Researcher: The starting design is a nanobody against a response regulator.

Target: MLKAVILDANAVARNLLTSVLNNGGHEVVGDANLAPASLARVIRLKPQIVCIDIGETNEEGLAIIDQLRRELPKALLFLVSAKIDATILQAAQQRGVHGFIVKPFNSVAVLTSIRNTILRIAKQQRAAAQPPADTQDSAALDNSSAPDAV

Starting nanobody: DVQLVESGGGLVQAGGSLRLSCAASGFIDDILLMYWGRQAPGKGREWVSGILWDGGQTYYASSVKGRFTISRDNAKNTLYLQMNNLKPEDTALYYCATRTYSRRNPNSLPQYWGQGTQVTVSS

Co-folded model of the target and the binder:
């Protein structure tokens, strides 16, 4: 059981995801919109999981992700979105988002994604405890021969 | 690295159906997203449909929702796109793509592409 908060401007979405997480054995300890006072309130709850829908992916929304990463560095951060966009997913990952949830919510899919994200991050934390032998991961980002889908 | 090979394209009459396949090979652990895109002659690239690999959540562009179905076969490392009730405006080069996690750079999502398969829908 992990303590979770839900950040979304849409109250119906917050209620639906609250039901999914509570029924899946997590404890939703707060939900809020994205106003600065609301963010400060949920940060003080020290959640272990943060599910956030920033709406449109713009500088303002990404700055909220940066704030959550700074102020809750041990929490797992999940981006909630109404659609999958490969460019948006990469931008969020580069800011340290750990997982992704798509609307409309399917309870099995949401809980499976959270579980698999926890397992992947635990595996990454074990690997990060050892010094890297080689840092040339930039070659894996080379995408010179194919078009970007987004 | 992941290598993607699409197949199943061809010429079909309006109202017909095609099933596209995308076979993945190479290092295929830690996939975040597999998806289909398309590019019509003289137009930009368009998202068609995708699967988030962790939970199997799917997405469809509004122009294909209800007509196209994305699926996967994990045992064969293959992504499918069933295209029904095809229209001339569905004519495009259809390509498969993936974004994967990187253990060496956890904040990146490297992207890999197939070369595409042509779908042509005649009236």
């Amino acid at each position: 059981m992990l303590k979770a908060v839900i950040l979304d401007a849409n109250a119906v979405a917050r209620n639906l995801l609250t039901s999914v997480l509570n029924n899946g054995g997590h404890e939703v300890v707060g939900d809020a919109n994205l106003a600065p006072a609301s963010l400060a309130r949920v940060i003080r709850l020290k959640p272990q999981i943060v599910c956030i829908d920033i709406g449109e992916t713009n500088e303002e929304g990404l700055a909220i992700i940066d704030q959550l990463r700074r102020e809750l560095p041990k929490a797992l951060l999940f981006l909630v979105s109404a659609k999958i966009d490969a460019t948006i997913l990469q931008a969020a990952q580069q800011r340290g988002v750990h997982g992704f949830i798509v609307k409309p919510f399917n309870s099995v899919a949401v809980l499976t994604s959270i579980r698999n994200t926890i397992l992947r991050i635990a595996k990454q934390q074990r690997a990060a405890a050892q010094p890297p032998a080689d840092t040339q991961d930039s070659a894996a980002l080379d995408n010179s021969s194919a078009p970007d889908a987004v | 690295d992941v290598q993607l090979v699409e197949s199943g394209g061809g010429l079909v009459q309006a109202g017909g159906s095609l099933r596209l396949s995308c076979a993945a090979s190479g290092f295929i652990d830690d996939i975040l997203l597999m998806y289909w895109g398309r590019q019509a002659p003289g137009k930009g690239r368009e998202w068609v449909s995708g699967i988030l690999w962790d939970g199997g959540q799917t997405y469809y562009a509004s122009s294909v929702k209800g007509r196209f179905t994305i699926s996967r076969d994990n045992a064969k490392n293959t992504l499918y796109l069933q295209m029904n009730n095809l229209k001339p405006e569905d004519t495009a080069l259809y390509y498969c793509a993936t974004r994967t996690y990187s253990r060496r750079n956890p904040n990146s999502l490297p992207q890999y592409w197939g070369q595409g398969t042509q779908v042509t829908v005649s009236s």

How does it sit?

Modeller: Its CDR1 and CDR2 loops cover target I84, A86, F100 and V102 and reach the helix bearing S113 and N116. CDR3 lies along target L89, Q90 and Q93. All structures and binding changes here are computed predictions, not measurements. Numbering is sequential along each chain, with no antibody scheme.

Researcher: Binder Q111, in CDR3, hydrogen-bonds to target D148. With Q111E, would binding get stronger?

Modeller: Yes, it is predicted to, making this the current lead. E111 loses that bond and only grazes target A86 and A149, while binder R99 loses its hold on A86. These contacts don't explain the gain.

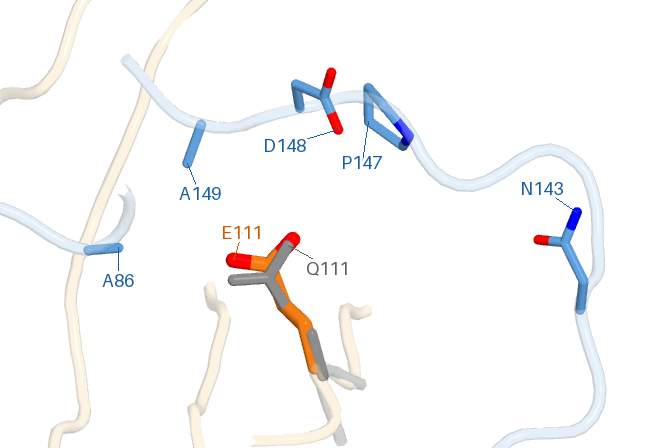
Q111E, with the old side chain gray, the new one orange, and target residues including A86, D148 and A149 blue. Dashes in these pictures mark polar contacts in a single prediction; the description keeps to bonds found in a majority of the models.

Researcher: In CDR3, Y101 rests against target Q93 and R120, and binder L109 against target L89, Q90 and Q93. Is Y101Q+L109S a gain or a loss?

Modeller: A large predicted loss, with no reliable placement of the binder. Smaller polar side chains probably give up helix packing, though neither substitution can be blamed alone.

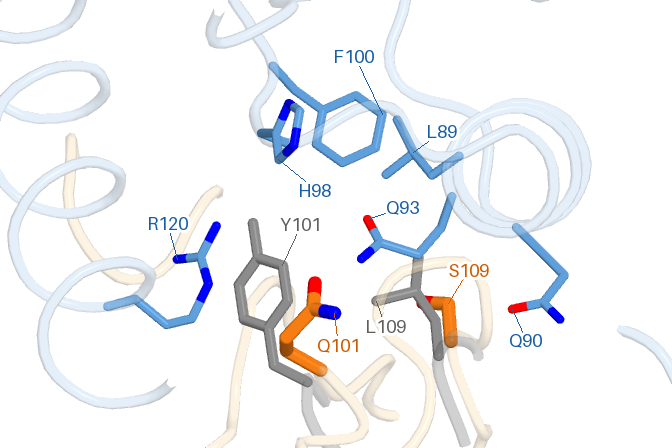
Y101Q+L109S laid onto the earlier pose, with target L89, Q90, Q93 and R120.

Researcher: Y35 in CDR1 brushes target A86, and G50 in CDR2 has no stable contact. Should Y35F+G50N be avoided?

Modeller: Yes, predicted binding drops sharply and the pose is uncertain. The missing hydroxyl or crowding within the nanobody could matter, but the contacts don't settle it.

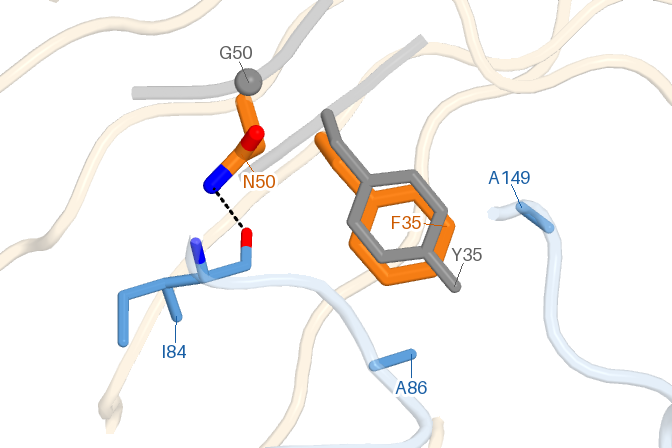
Y35F+G50N, with target I84, A86 and A149.

Researcher: D54 in CDR2 sits against target S113 and N116, while S102 in CDR3 has no regular partner. Does D54T+S102K bind more tightly or more loosely than the current lead?

Modeller: Far more loosely in the prediction, with no dependable pose. Branched threonine may suit that polar patch poorly, but the lysine could also contribute.

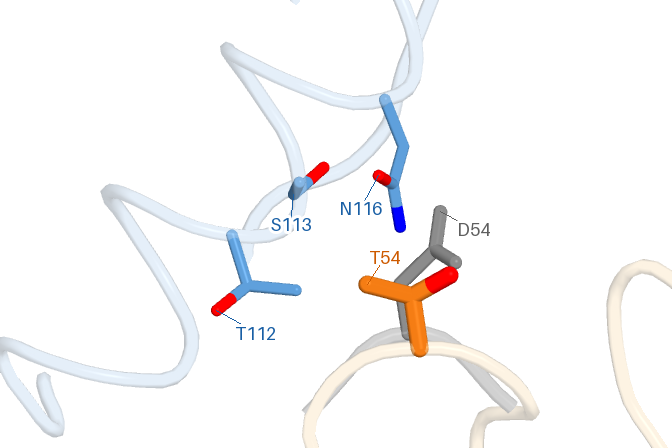
D54T laid onto the earlier pose, with target T112, S113 and N116.

Researcher: Binder L109 lies across target L89, Q90 and Q93, its backbone hydrogen-bonded to Q90. Would L109K alone strengthen binding?

Modeller: No, it is expected to weaken greatly, and no clear pose emerges. Leucine probably shields nonpolar surface around target L89, where burying a charge would be costly.

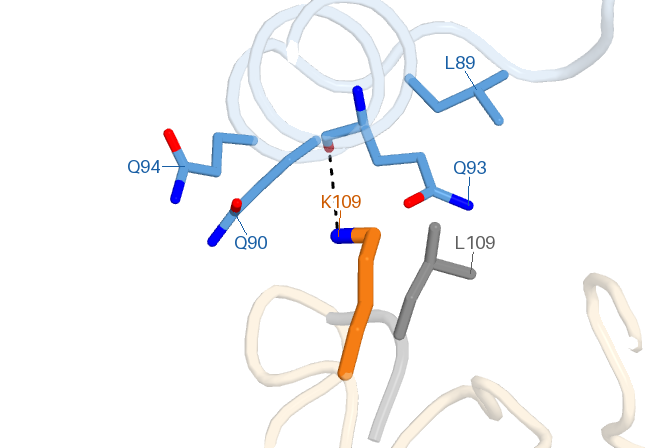
L109K, with target L89, Q90, Q93 and Q94.

Researcher: S102N+L109V changes the binder's noncontacting serine and that same helix-facing leucine. Gain or loss?

Modeller: A large computed loss, without a trustworthy pose. Valine is nonpolar but may be too short to replace leucine, although this round doesn't exclude an effect of S102N.

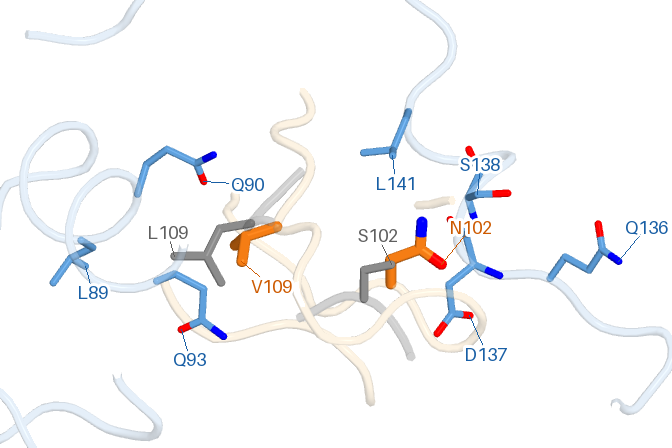
S102N+L109V laid onto the earlier pose, with target L89, Q90, Q93 and D137.

Researcher: G55 in CDR2 skims target A109 and T112, and S108 in CDR3 skims target Q90 and Q93. Should G55M+S108G be avoided?

Modeller: Yes, modelled binding drops. M55 meets target I101, V102, A109, V110 and S113, while binder G108 grazes Q93. The binder shifts, however, and its L33 and L52 leave target I84. The added bulk may displace existing packing, though S108G could share responsibility.

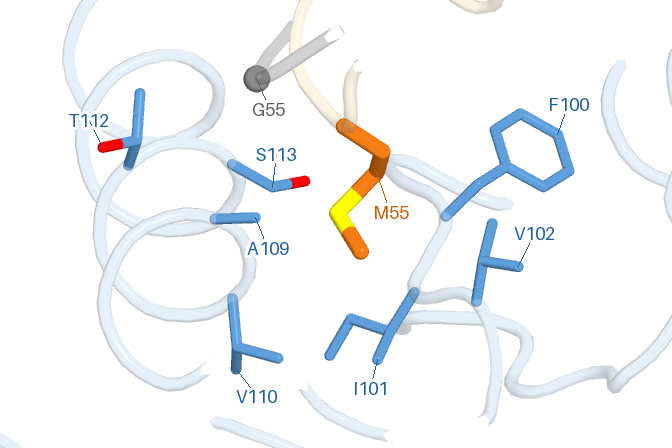
G55M, with target I101, V102, A109, V110 and S113.

Researcher: Q57 in CDR2 nestles against target V102 and A109. Is Q57F tighter or looser?

Modeller: Looser, by prediction, and its placement is uncertain. A rigid ring may fit poorly beside the target strand, and it lacks glutamine's hydrogen-bonding amide.

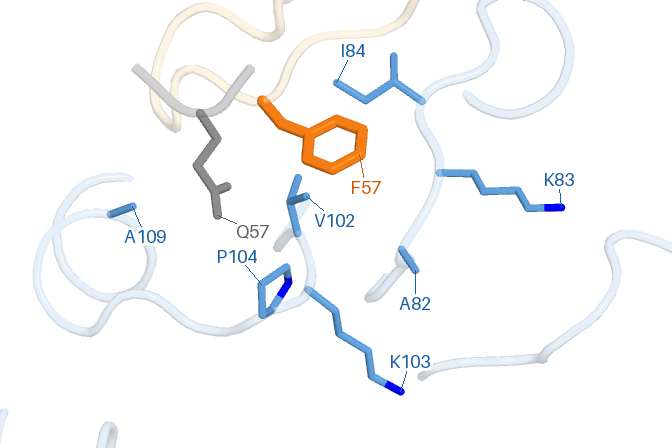
Q57F, with target I84, V102, K103 and A109.

Researcher: In CDR3, R104 just reaches target D137, and P110 has no lasting contact in the current lead. Would R104S+P110L bind more strongly?

Modeller: No, predicted binding weakens, with no reliable pose. Such sparse contacts don't explain it, though losing proline might alter the loop's shape.

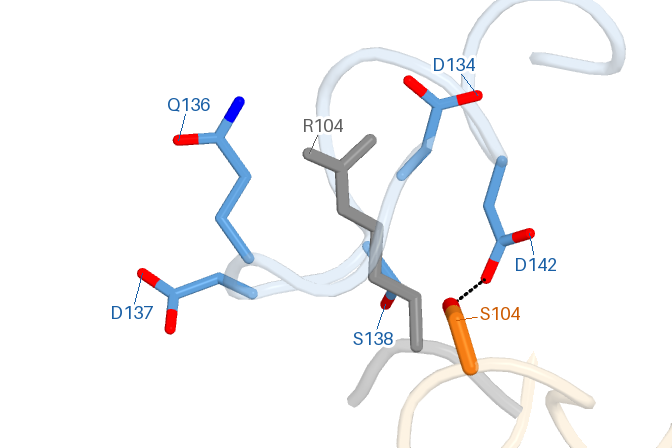
R104S, with target D134, D137 and D142.

Researcher: Is R104A+P110V, at those same barely engaged binder positions, a gain or a loss?

Modeller: A large predicted loss, again without a settled pose. Both pairs remove a positive charge and a backbone constraint, so either could matter.

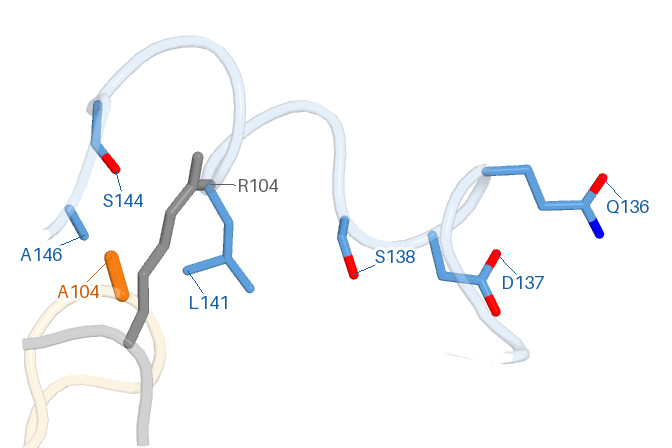
R104A, with target Q136, D137 and L141.

Researcher: R99 in CDR3 hydrogen-bonds to target Q90, while binder P110 remains unengaged. Should R99K+P110G be avoided?

Modeller: Yes, computed binding falls. K99 keeps the bond and meets target A86, and G110 has no stable partner. The pose moves, separating binder L33 from target I84 and binder Y59 from target K83. A more flexible CDR3 is one possible cause.

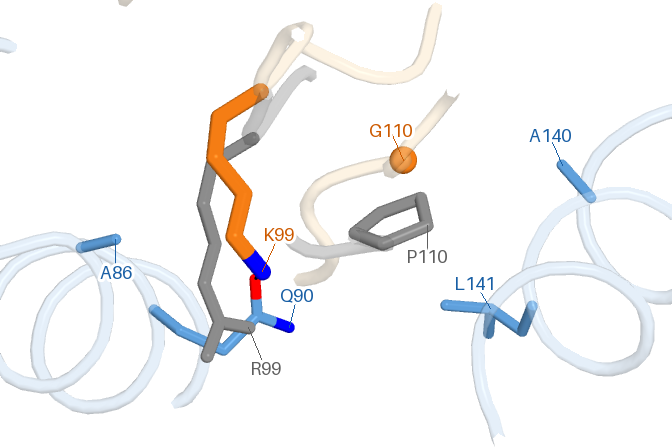
R99K+P110G, with target A86, Q90, A140 and L141.

Researcher: Neither F27 in CDR1 nor N105 in CDR3 consistently touches the target. Does F27D+N105K bind more tightly or more loosely?

Modeller: More tightly in the prediction, so it becomes the current lead. Neither new residue makes a stable contact, leaving the gain unexplained.

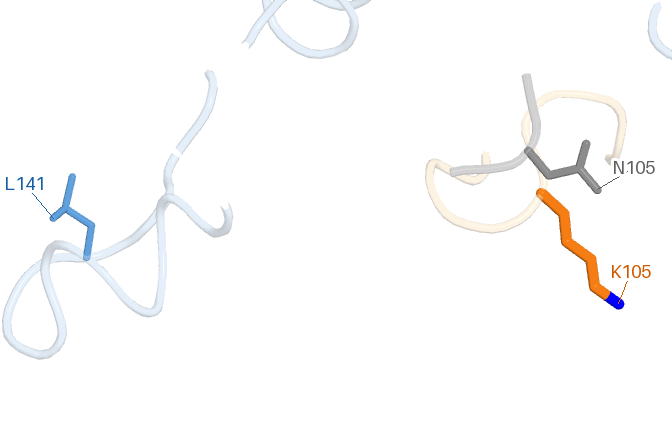
N105K, with target L141.

Researcher: Binder R99 now rests on target A86 and hydrogen-bonds to Q90. Would R99L strengthen binding?

Modeller: Yes, predicted binding improves, and R99L is carried forward. Leucine gives up the hydrogen bond but fits against target A86, L89 and Q90. Binder N107 gains a backbone bond with target Q94, while binder Q57 leaves target I101. This partly nonpolar helix face probably suits leucine better than charged arginine.

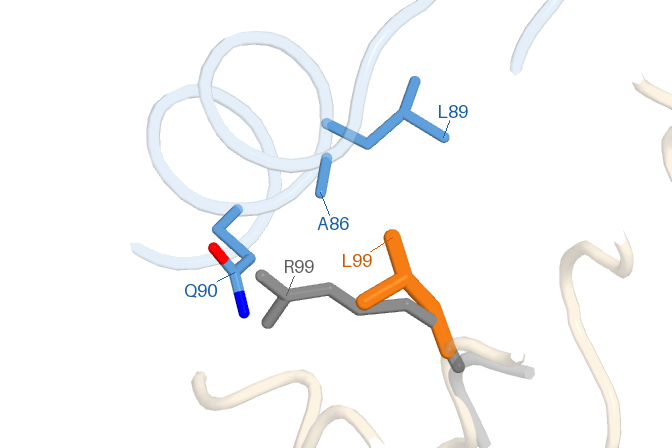
R99L, with target A86, L89 and Q90.

Researcher: Y59 in CDR2 covers target A82, K83 and V102, and binder S108 brushes target Q93. Is Y59V+S108I a gain or a loss?

Modeller: A large modelled loss. V59 retains target K83 and V102, while I108 only grazes target Q93 and G96. The binder shifts and, despite some new contacts, its L99 comes off target A86 and L89. Tyrosine's broad ring may help seat the binder, but its effect isn't isolated.

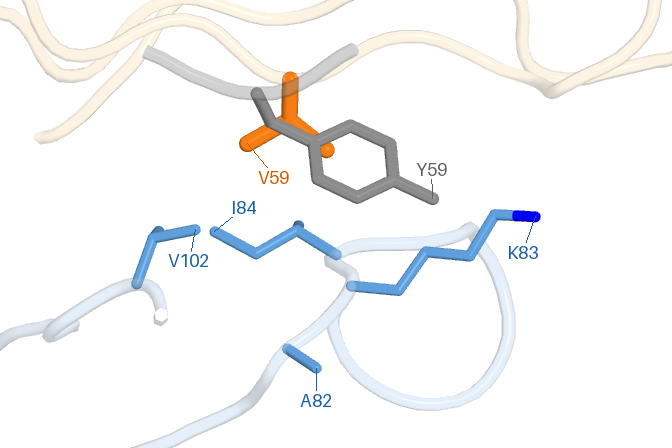
Y59V, with target A82, K83, I84 and V102.

Researcher: G56 in CDR2 lightly touches target A109. Should G56V be avoided?

Modeller: Yes, binding is predicted to drop. V56 finds no stable partner and the pose changes. Binder W53 gains target T112 and S113, but binder L33, W47 and D54 lose packing with target L89, D85 and S113, respectively. Glycine may permit a loop shape that valine resists.

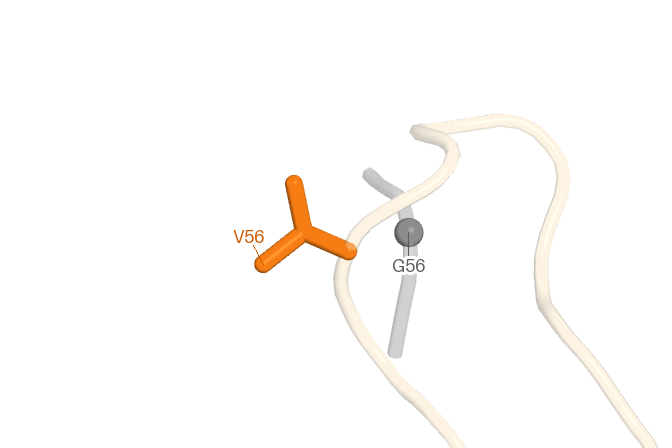
G56V, with the old binder laid onto the new pose and no target residue near enough to draw.

Researcher: T58 in CDR2 grazes target V102, and binder K105 has no persistent contact. Is T58I+K105N tighter or looser?

Modeller: Tighter, as computed, and it becomes the current lead, with position 105 back to asparagine. I58 still only grazes V102 and N105 stays unengaged, so the contacts offer no explanation.

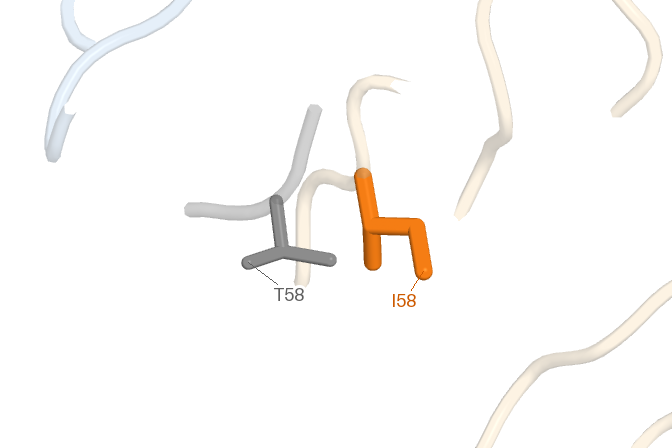
T58I, with no target residue near enough to draw.

Researcher: R103 in CDR3 sits near the like charge of target K123, and binder S108 skims target Q93. Would R103V+S108K bind more strongly?

Modeller: No, predicted binding weakens greatly. V103 has no stable contact, and K108 still just skims Q93. Removing an apparent repulsion doesn't make this pair favorable, and the contacts don't reveal why.

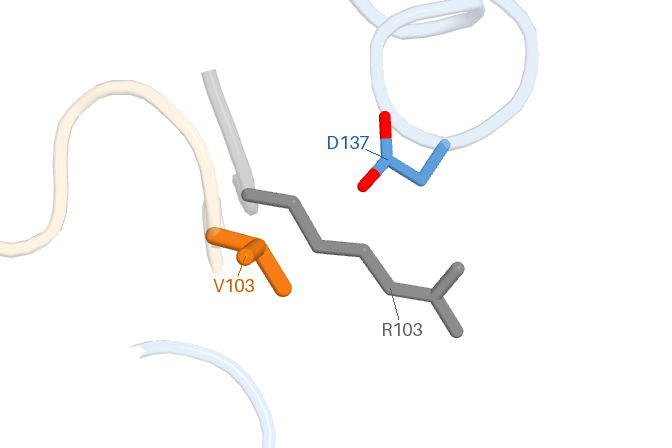
R103V, with target D137.

Researcher: L32 in CDR1 leans on target F100. Is L32Y a gain or a loss?

Modeller: Seemingly neither: predicted binding is about the same, so the current lead stays. Y32 meets target L89 and hydrogen-bonds to the F100 backbone, but binder L52 and Y101 lose packing with target V102 and Q93, respectively. These changes may cancel.

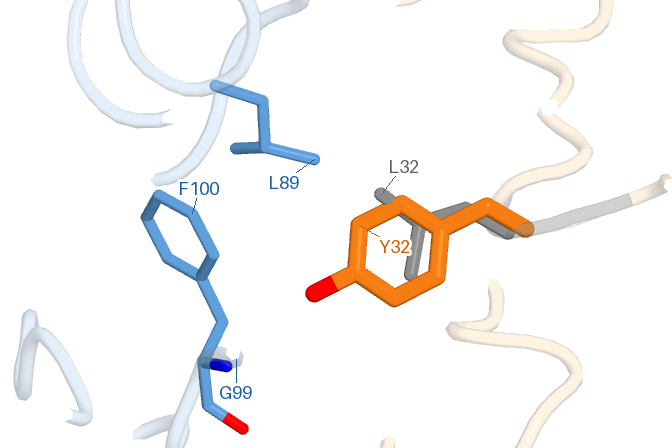
L32Y, with target L89, G99 and F100.

Researcher: Which design ranks best overall?

Modeller: The one carrying F27D+T58I+R99L+Q111E. It is predicted to bind far better than the start, with a confidently modelled interface.

Final nanobody: DVQLVESGGGLVQAGGSLRLSCAASGDIDDILLMYWGRQAPGKGREWVSGILWDGGQIYYASSVKGRFTISRDNAKNTLYLQMNNLKPEDTALYYCATLTYSRRNPNSLPEYWGQGTQVTVSS

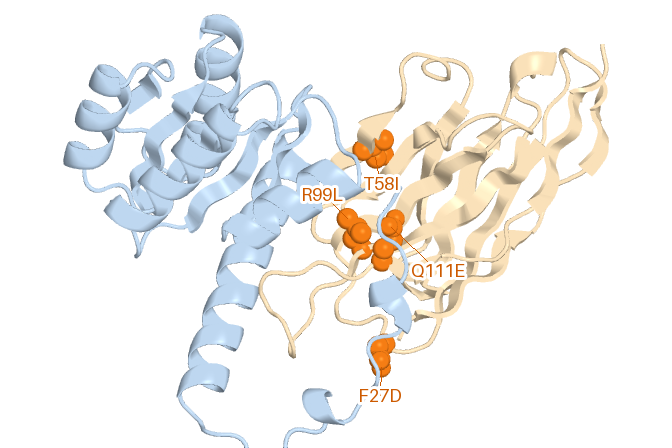
The whole final complex, with the target pale blue, the binder pale orange, and side chains that differ from the start as orange spheres.

Researcher: What does this target want from a binder?

Modeller: The predictions favor nonpolar packing on the target helix bearing A86, L89, Q90 and Q93, supplied by leucines at binder positions 99 and 109. Single substitutions support both. Binder L32, L33 and L52 extend that cover over target I84, L89, F100 and V102, with tyrosine tolerated at 32.

Around this they favor hydrogen-bonding side chains: binder Q57 to the backbone of target F100 and V102, and binder D54 to target S113. Aromatic rings add packing, with binder W47 on target D85 and A86, binder Y59 on target A82 through I84, and binder Y101 on target Q93 and R120. The retained D27, I58 and E111 have no clear contact explanation.

In the binder, the predictions argue against lysine at 109, phenylalanine at 57 and valine at 56. Paired substitutions also suggest caution about enlarging G55, shrinking Y59 or replacing P110. Extra contacts are not favored when they pull the binder off its existing nonpolar packing.